# Varying an antibody Fv against a Vibrio gamma-glutamylcyclotransferase family protein

The antibody covered a surface made largely of helices and loops on its target, a gamma-glutamylcyclotransferase family protein from Vibrio. A helix with exposed hydrophobic side chains ran into an acidic loop, with histidine and tyrosine side chains nearby.

Target sequence: MHLVFVYGTLRQGESHHDYLNGSKLLGYFETPPSYALHDLGPYPGLIAGQQSIKGEVYQVDEKTLIKLDVLEDVPVEYRRETIDTPYGLAWIYIYQDTSGLTNLIESGDWCQRI

Starting Fv: VH: QVQLQESGPGLVKPSETLSLTCTVSGFSVTSAALHWVRQAPGKGLEWLGVITKSGGHLYNTPFTSRLTISVDTSKNQFSLKLSSVTAADTAVYYCARTDGFAFAHWGQGTLVTVSS VL: EIVLTQSPDFQSVTPKEKVTITCRASQSVHFKLHWYQQKPDQSPKLLIKHISTLESGIPSRFSGSGSGTDFTLTINSLEAEDAATYYCQQSDYTPRTFGQGTKLEIK

A model of the two together, with the target as the first chain:
Amino acid sequence: MHLVFVYGTLRQGESHHDYLNGSKLLGYFETPPSYALHDLGPYPGLIAGQQSIKGEVYQVDEKTLIKLDVLEDVPVEYRRETIDTPYGLAWIYIYQDTSGLTNLIESGDWCQRI
Amino acid sequence: QVQLQESGPGLVKPSETLSLTCTVSGFSVTSAALHWVRQAPGKGLEWLGVITKSGGHLYNTPFTSRLTISVDTSKNQFSLKLSSVTAADTAVYYCARTDGFAFAHWGQGTLVTVSS
Amino acid sequence: EIVLTQSPDFQSVTPKEKVTITCRASQSVHFKLHWYQQKPDQSPKLLIKHISTLESGIPSRFSGSGSGTDFTLTINSLEAEDAATYYCQQSDYTPRTFGQGTKLEIK
Repeated sequence: MHLVFVYGTLRQGESHHDYLNGSKLLGYFETPPSYALHDLGPYPGLIAGQQSIKGEVYQVDEKTLIKLDVLEDVPVEYRRETIDTPYGLAWIYIYQDTSGLTNLIESGDWCQRI
Repeated sequence: QVQLQESGPGLVKPSETLSLTCTVSGFSVTSAALHWVRQAPGKGLEWLGVITKSGGHLYNTPFTSRLTISVDTSKNQFSLKLSSVTAADTAVYYCARTDGFAFAHWGQGTLVTVSS
Repeated sequence: EIVLTQSPDFQSVTPKEKVTITCRASQSVHFKLHWYQQKPDQSPKLLIKHISTLESGIPSRFSGSGSGTDFTLTINSLEAEDAATYYCQQSDYTPRTFGQGTKLEIK
């Protein structure tokens, strides 16, 4: 079993949340101010920065984690890193291309990107 | 420059195992996911499966019992094995890699014929 | 499994005409809908990714549009070299699936 912190299209009410059907929501979490969340249009890009990012932590099985890696085109488009959460050590998807990111989501919350 | 090339026997007997290799250059097999796609003569494209950087795999449902995708890091190669083949497995087999979630890089393809 | 249904299956076309090919998904594939061109005895070639983004080196006469379940590939002024089979493909869900293809021939 793995923990995954989701901050974008995998969140409740977002376009790809059904990837987490059958996975247990452990709770909500806001990261330390170590990231920058960019709006890439249909999905976000998360890189290093100075924002705290809002998200959700899920417990997922190995097959679900593989599906998430394929969804995120790991390692070409995103990479997985670990982050400490109150629920344990969780995976977080980090966007690989840091060039040309110009549309910061100032709230740090994909669900409040407008 | 990202390049992929399929190789393997062009003829396989029914009930035997089809075995193919994809040799890649311009990237390491450990830094990408490899997909296999096939095309029966005169037919459309069919996705077979993927192996991820972590060694995890997903196979298309009809192939889950017969398909194995594997990596040989020392040769910078991916392999496909399809067991218990029939004439329905006659196809051109492609290896492919994504860029921007789309299949931007394809091998040239190799025809495998299943015949007595 | 997401089924992609292309229309038409085949079209005989005259150079310089506008050609429209449709792709309908059995459920939303959001933005992860891509188009490929395949000429005889060649590998598929990516034309358009993410509905409407033209790949580098692809002529501007090709364009894509649509959303959700309904997508269109347009060739605004057909050239003889565009005779090929065209496939839509979704990467939003596993298994990744292709449309059945649309063959364009020159009259």

All structures here were predicted, and the binding outcomes were computed from them rather than measured. Numbering is sequential along each chain. Antibody residues are marked heavy or light, and all others belong to the target. Each variant was made from and compared with the reference, the best design up to that point.

## 1. Heavy Gly56Met

Heavy Gly56, in CDR-H2, only grazed target Ile66. With methionine there, predicted affinity was lower, and the edit was dropped. No reliable binding pose emerged, so a lack of room for the side chain is only a guess.

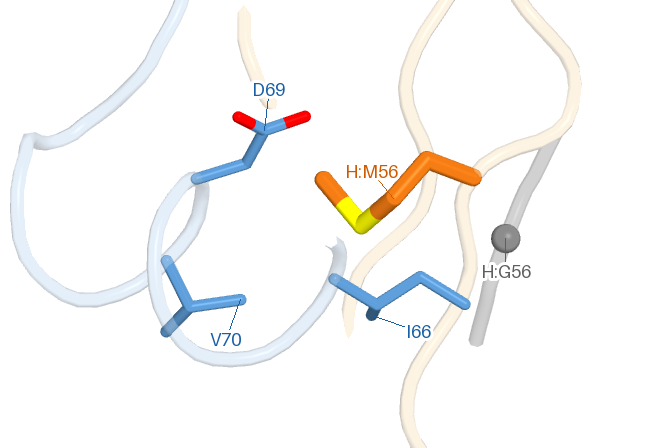
Heavy Gly56Met near target Ile66, Asp69 and Val70, with the old side chain gray, the new one orange and target residues blue. Here and below, any dashes link polar atoms that lie close in one sampled model; the text follows the consensus of the predictions, so the two can differ.

## 2. Heavy His57Thr

The neighboring heavy His57 also made only slight contact with Ile66. Threonine raised predicted affinity, and this variant became the reference. Its backbone formed a hydrogen bond to target Lys63, suggesting that the smaller, branched residue helped by changing how the loop sat.

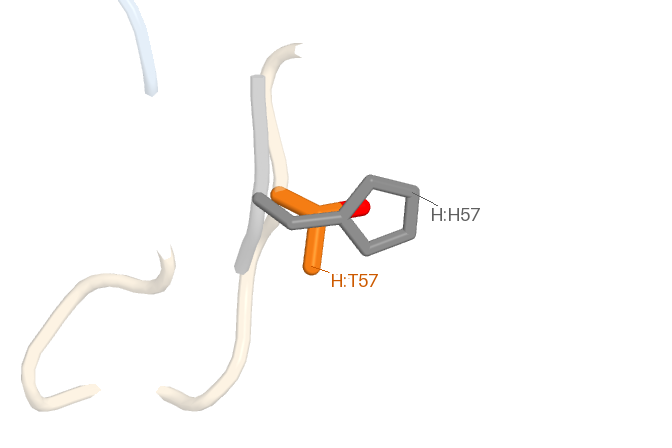
Heavy His57Thr, with no target residue close enough to be drawn.

## 3. Light Asp92Leu

In CDR-L3, light Asp92 lay against target His16 and hydrogen-bonded to it, while its backbone bonded to Tyr19. Predicted affinity was far lower with leucine, so aspartate stayed. The complex could not be modelled with confidence, but leucine's side chain cannot hydrogen-bond, and losing the polar link to His16 is a plausible cause.

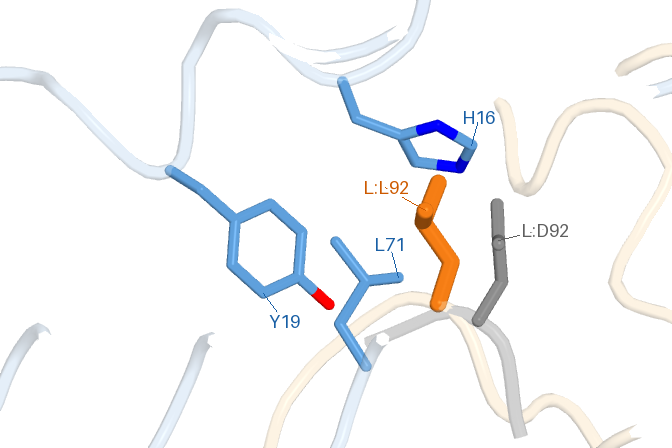
Light Asp92Leu with target His16, Tyr19 and Leu71.

## 4. Heavy Ala33Gln

Heavy Ala33, in CDR-H1, scarcely reached target Val74 and Pro75. The glutamine variant had higher predicted affinity and took over as the reference. The new residue hydrogen-bonded to the backbone of Asp69 and Val74 and rested against Val70 and Asp73. Its length and terminal amide probably let it engage backbone groups beyond alanine's reach.

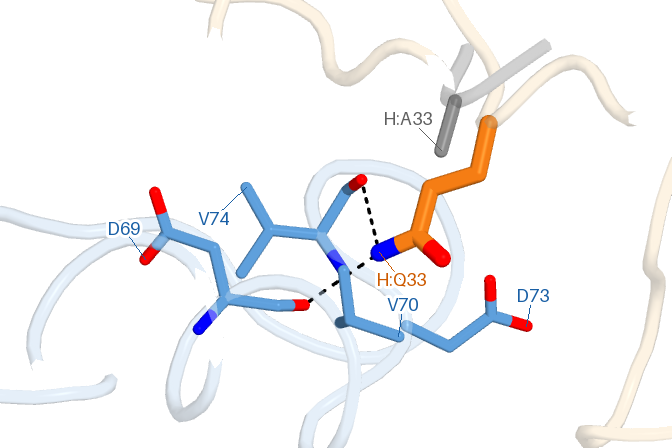
Heavy Ala33Gln among target Asp69, Val70, Asp73 and Val74.

## 5. Light Arg96Tyr

Light Arg96, in CDR-L3, had initially hydrogen-bonded to the backbone of target Val70, but in the current reference it only brushed that residue. Predicted affinity rose with tyrosine, and the edit was carried forward. The tyrosine packed against Val70, whose nonpolar side chain likely suited a ring better than a flexible, charged arginine.

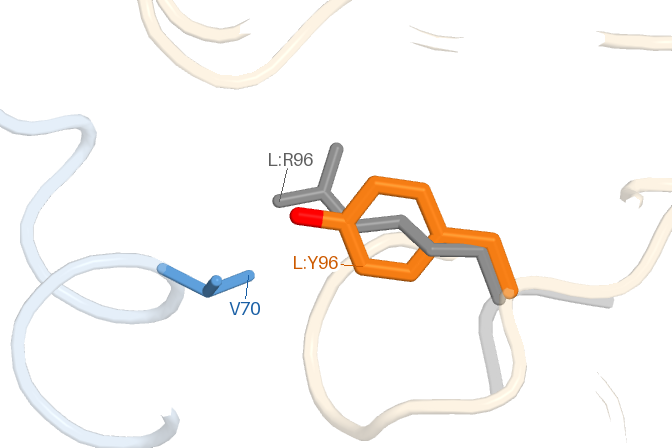
Light Arg96Tyr beside target Val70.

## 6. Heavy Ser31Ile

Heavy Ser31, in CDR-H1, lightly touched target Pro75 and Val76. Isoleucine lowered predicted affinity and was not kept. It found no consistent contact, and heavy Gln33 lost its packing against Val70, so the added bulk may have disturbed the loop they share.

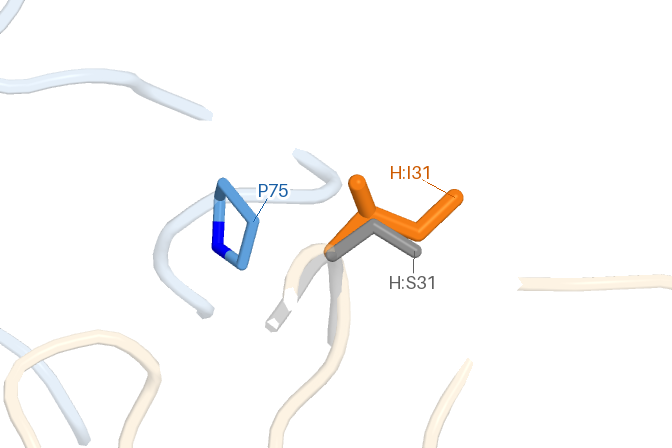
Heavy Ser31Ile near target Pro75.

## 7. Heavy Thr98Asp

From CDR-H3, heavy Thr98 hydrogen-bonded to target Asp73. The aspartate variant showed lower predicted affinity, leaving the reference in place. The antibody adopted a different pose, in which the new residue had no stable partner. Repulsion from Asp73 is a likely explanation, since a carboxylate had replaced a hydrogen-bond donor.

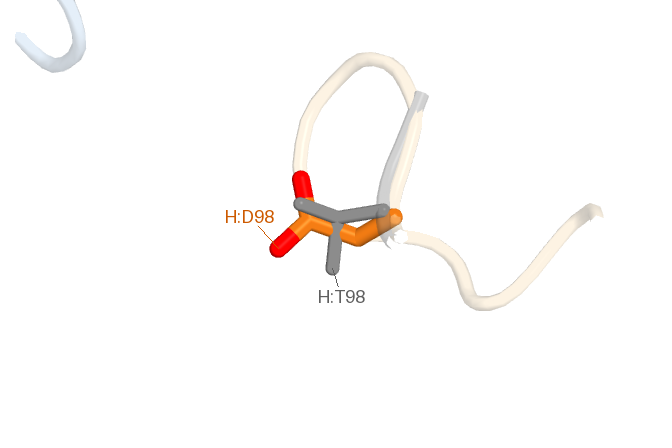
Heavy Thr98Asp, with the old binder laid onto the new pose and no target residue near enough to draw.

## 8. Light Lys32Arg

Light Lys32, in CDR-L1, hydrogen-bonded to the backbone of target Leu71. Arginine left predicted affinity about the same, and lysine was retained. The same bond formed, suggesting that either long, basic side chain could serve as the donor.

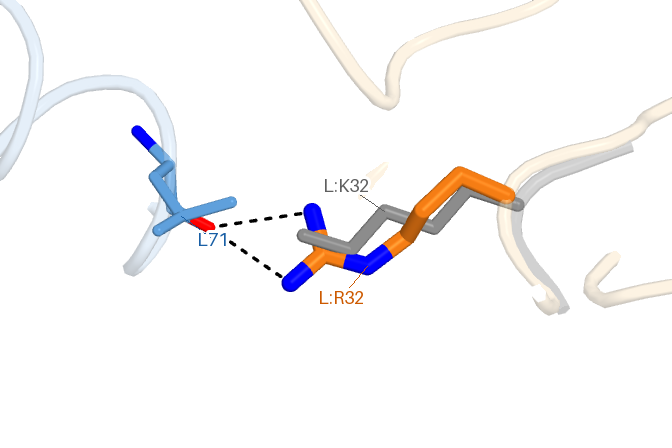
Light Lys32Arg beside target Leu71.

## 9. Heavy Lys53Ser, Gly100Tyr and Phe101Asn

Heavy Lys53, in CDR-H2, rested on target Pro75. In CDR-H3, the backbone of heavy Gly100 hydrogen-bonded to Asp73 and Glu77. Heavy Phe101 packed against Tyr43, Glu72, Asp73 and Glu77, and its backbone also bonded to Asp73. Together the three edits gave higher predicted affinity, and all entered the reference.

Heavy Ser53 still met Pro75, and both backbone bonds to Asp73 survived. Heavy Tyr100 now lay against Glu77, while heavy Asn101 hydrogen-bonded to the backbone of Val70. A close approach between the negative charges of heavy Asp99 and target Glu77 also disappeared. The new contacts and reduced repulsion may have outweighed the lost phenylalanine packing, but no single edit can be credited.

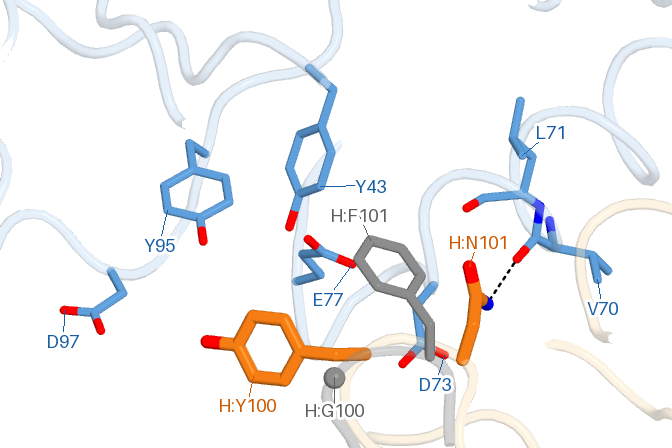
Heavy Gly100Tyr and Phe101Asn with target residues including Tyr43, Val70, Asp73 and Glu77.

## 10. Light Thr94Val

Light Thr94, in CDR-L3, made marginal contact with target Val70. Predicted affinity hardly moved with valine, which was not adopted. This similarly shaped residue only skimmed Tyr19 and Val70, probably burying too little surface to matter.

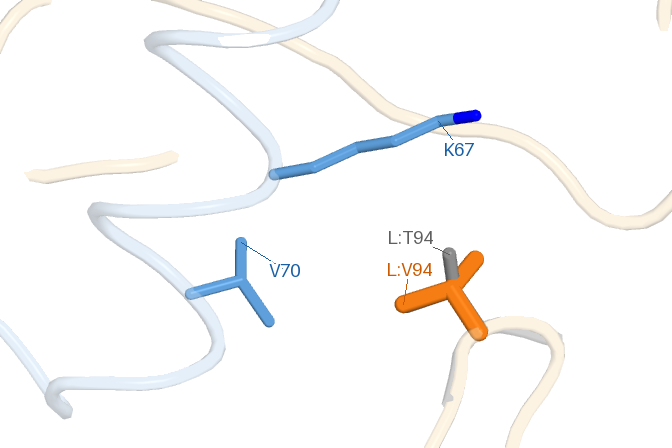
Light Thr94Val near target Lys67 and Val70.

## 11. Light His30Gly

Light His30, in CDR-L1, lay against target Ser15 and His16. Removing its side chain left predicted affinity essentially unchanged, and the reference stood. Glycine held no lasting contact and light Phe31 lost its packing against Tyr43, but light Tyr93 gained packing against His16, perhaps compensating.

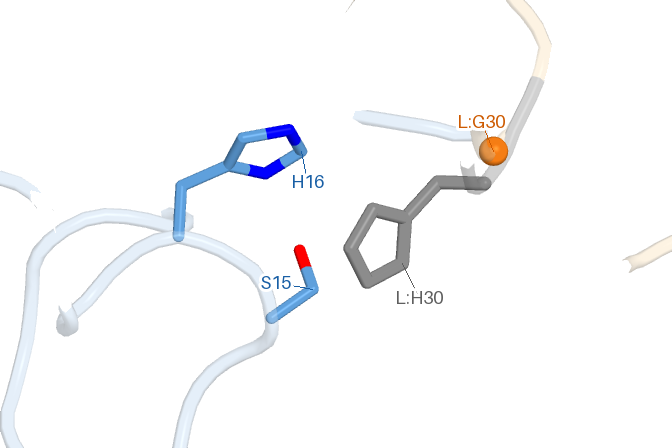
Light His30Gly with target Ser15 and His16.

## 12. Heavy Ser53Asn, heavy Thr98Ser and light His30Tyr

In the reference, heavy Ser53 contacted target Pro75, heavy Thr98 bonded to Asp73, and light His30 covered Ser15 and His16. The combined variant had similar predicted affinity and was set aside.

Heavy Asn53 added contact with Val74, and heavy Ser98 preserved the Asp73 bond. Light Tyr30 kept the packing and bonded to the backbone of Ser15, while light Tyr93 reached His16. However, heavy Asn101 lost its backbone bond to Asp73, so gains and losses may have cancelled.

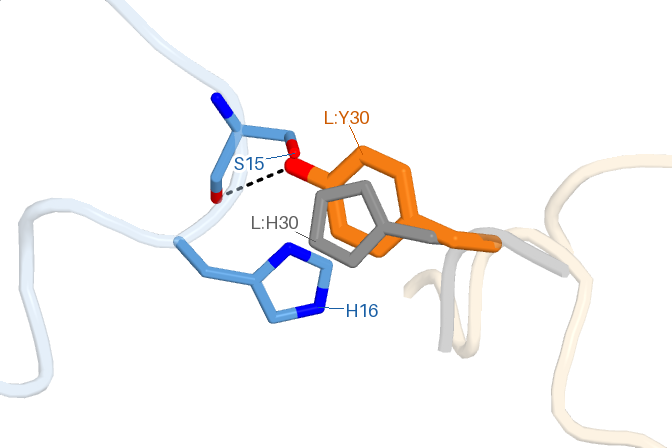
Light His30Tyr with target Ser15 and His16.

## 13. Heavy Ser53Arg

Heavy Ser53, resting on target Pro75, was next changed alone. With arginine, predicted affinity stayed about level, so serine remained. Arginine met Pro75 just as lysine, serine and asparagine had, suggesting that this contact depended little on size or charge.

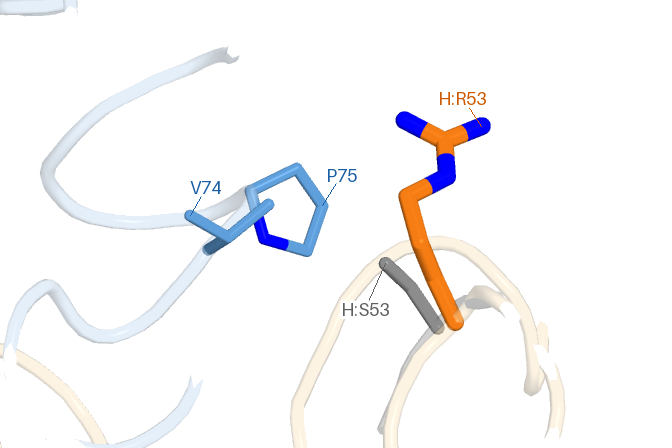
Heavy Ser53Arg near target Val74 and Pro75.

## 14. Heavy Ser54Asp

Heavy Ser54, in CDR-H2, sat just within reach of target Asp69 and Arg80. Aspartate made no clear difference to predicted affinity and was left out. It formed a salt bridge with Arg80 but also approached the negative Asp69, so repulsion probably offset attraction.

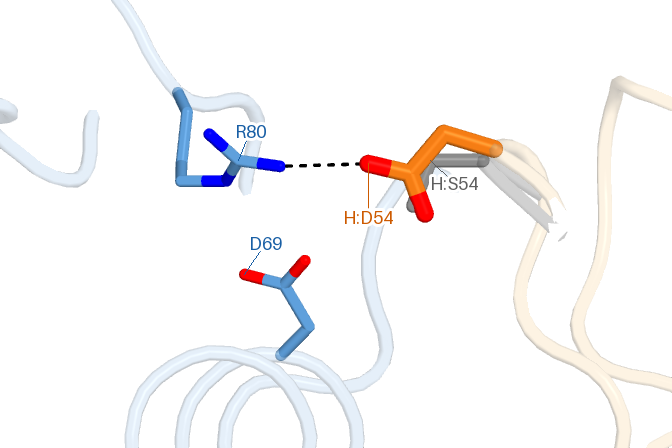
Heavy Ser54Asp with target Asp69 and Arg80.

## 15. Heavy Gln33His, heavy Thr98His and light Phe31Leu

Heavy Gln33 bonded to the backbone of target Asp69 and Val74, heavy Thr98 bonded to Asp73, and light Phe31, in CDR-L1, leaned on Pro42 and Tyr43. Predicted affinity fell when all three were replaced, and none of the edits was kept.

Heavy His33 preserved both bonds, but heavy His98 only grazed Asp73, light Leu31 lost Tyr43, and light Tyr96 no longer packed against Val70. These losses apparently outweighed new contacts, including a bond from heavy Ser53 to the Val74 backbone and packing of heavy Tyr100 against Val76. The individual effects could not be separated.

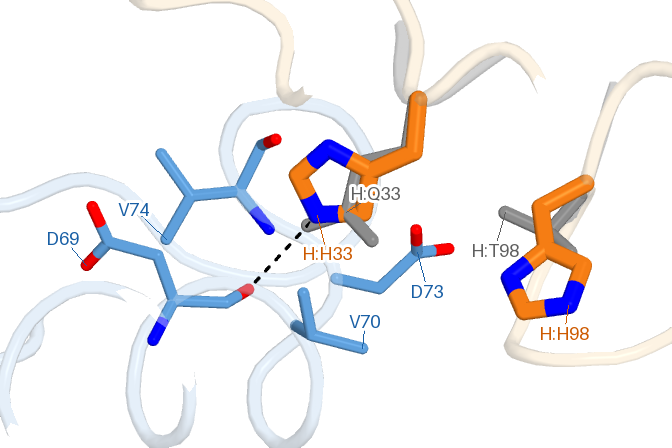
Heavy Gln33His and Thr98His among target Asp69, Val70, Asp73 and Val74.

## 16. Heavy Thr57Val

By this stage heavy Thr57 only brushed target Ile66, without its earlier bond to Lys63. Valine gave comparable predicted affinity, and threonine stayed. The faint contact persisted, implying that the hydroxyl group contributed little.

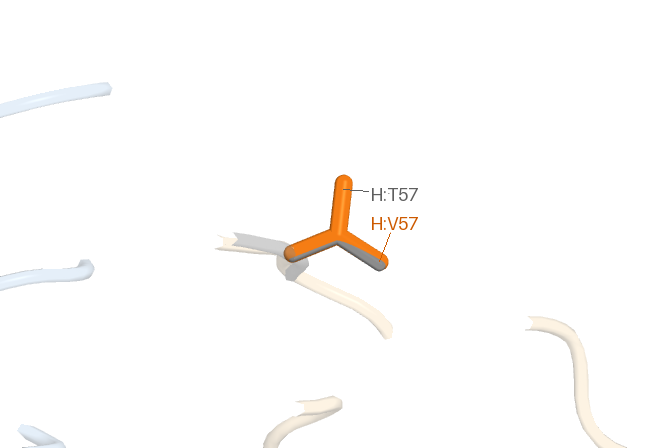
Heavy Thr57Val, with no target residue within drawing distance.

## 17. Heavy Ala32Gly

Heavy Ala32, in CDR-H1, made glancing contact with target Pro75 and Val76. Predicted affinity was much the same with glycine, so the reference held. Glycine skimmed those residues and Val74, and the missing methyl group seemed dispensable.

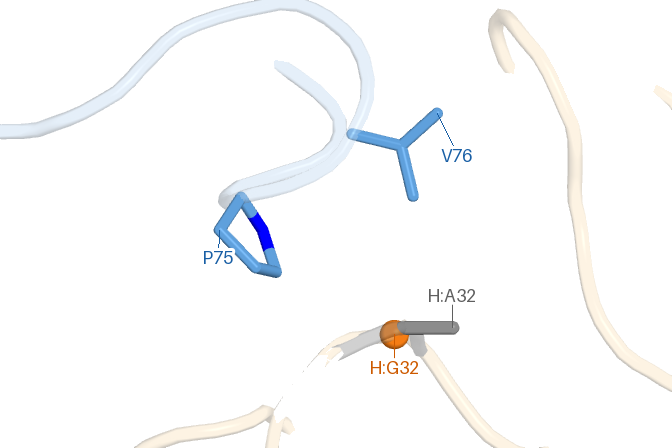
Heavy Ala32Gly near target Pro75 and Val76.

## 18. Light Phe31Glu

The ring of light Phe31 lay against target Pro42 and Tyr43. Glutamate produced no appreciable change in predicted affinity and was not carried forward. It packed against both residues, possibly through the nonpolar part of its side chain.

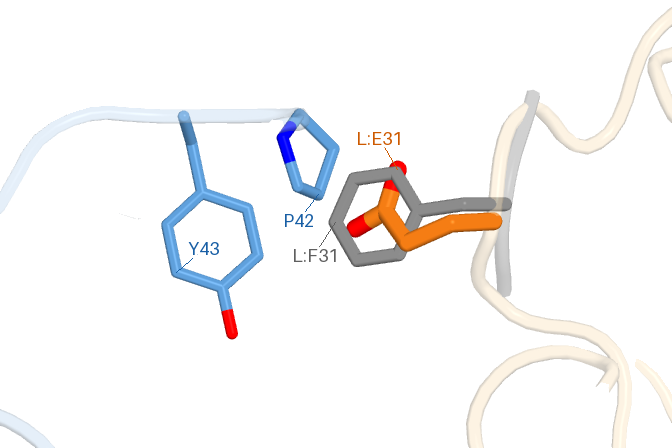
Light Phe31Glu with target Pro42 and Tyr43.

## The final design and what the target wants

The best design was variant 9, with far higher predicted affinity than the start and a confidently modelled interface. It carried heavy Ala33Gln, Lys53Ser, His57Thr, Gly100Tyr and Phe101Asn, together with light Arg96Tyr.

Final Fv: VH: QVQLQESGPGLVKPSETLSLTCTVSGFSVTSAQLHWVRQAPGKGLEWLGVITSSGGTLYNTPFTSRLTISVDTSKNQFSLKLSSVTAADTAVYYCARTDYNAFAHWGQGTLVTVSS VL: EIVLTQSPDFQSVTPKEKVTITCRASQSVHFKLHWYQQKPDQSPKLLIKHISTLESGIPSRFSGSGSGTDFTLTINSLEAEDAATYYCQQSDYTPYTFGQGTKLEIK

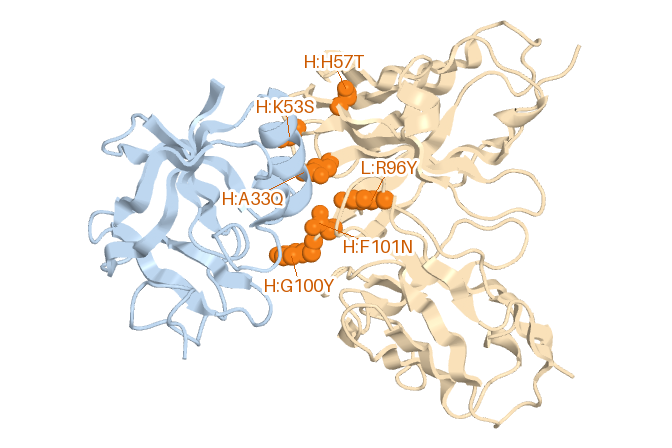
The final complex, with the target pale blue, the binder pale orange and side chains that differ from the start as orange spheres.

The predictions favored neutral hydrogen-bonding groups along target Asp69 to Val74: amides at heavy 33 and 101 reaching the backbone, and a small hydroxyl residue at heavy 98 facing Asp73. Light Tyr96 and heavy Leu58 supplied packing around Val70, and heavy Tyr100 covered Glu77, although heavy 100 and 101 were tested only within a combined change. Either lysine or arginine at light 32 served the Leu71 backbone. On the neighboring patch, light Asp92 and Tyr93 provided polar partners for His16 and Asp18.

Heavy 53 and light 30 and 31 tolerated quite different side chains. The predictions disfavored leucine at light 92, a negative charge at heavy 98, and the bulkier hydrophobic residues tried at heavy 31 and 56.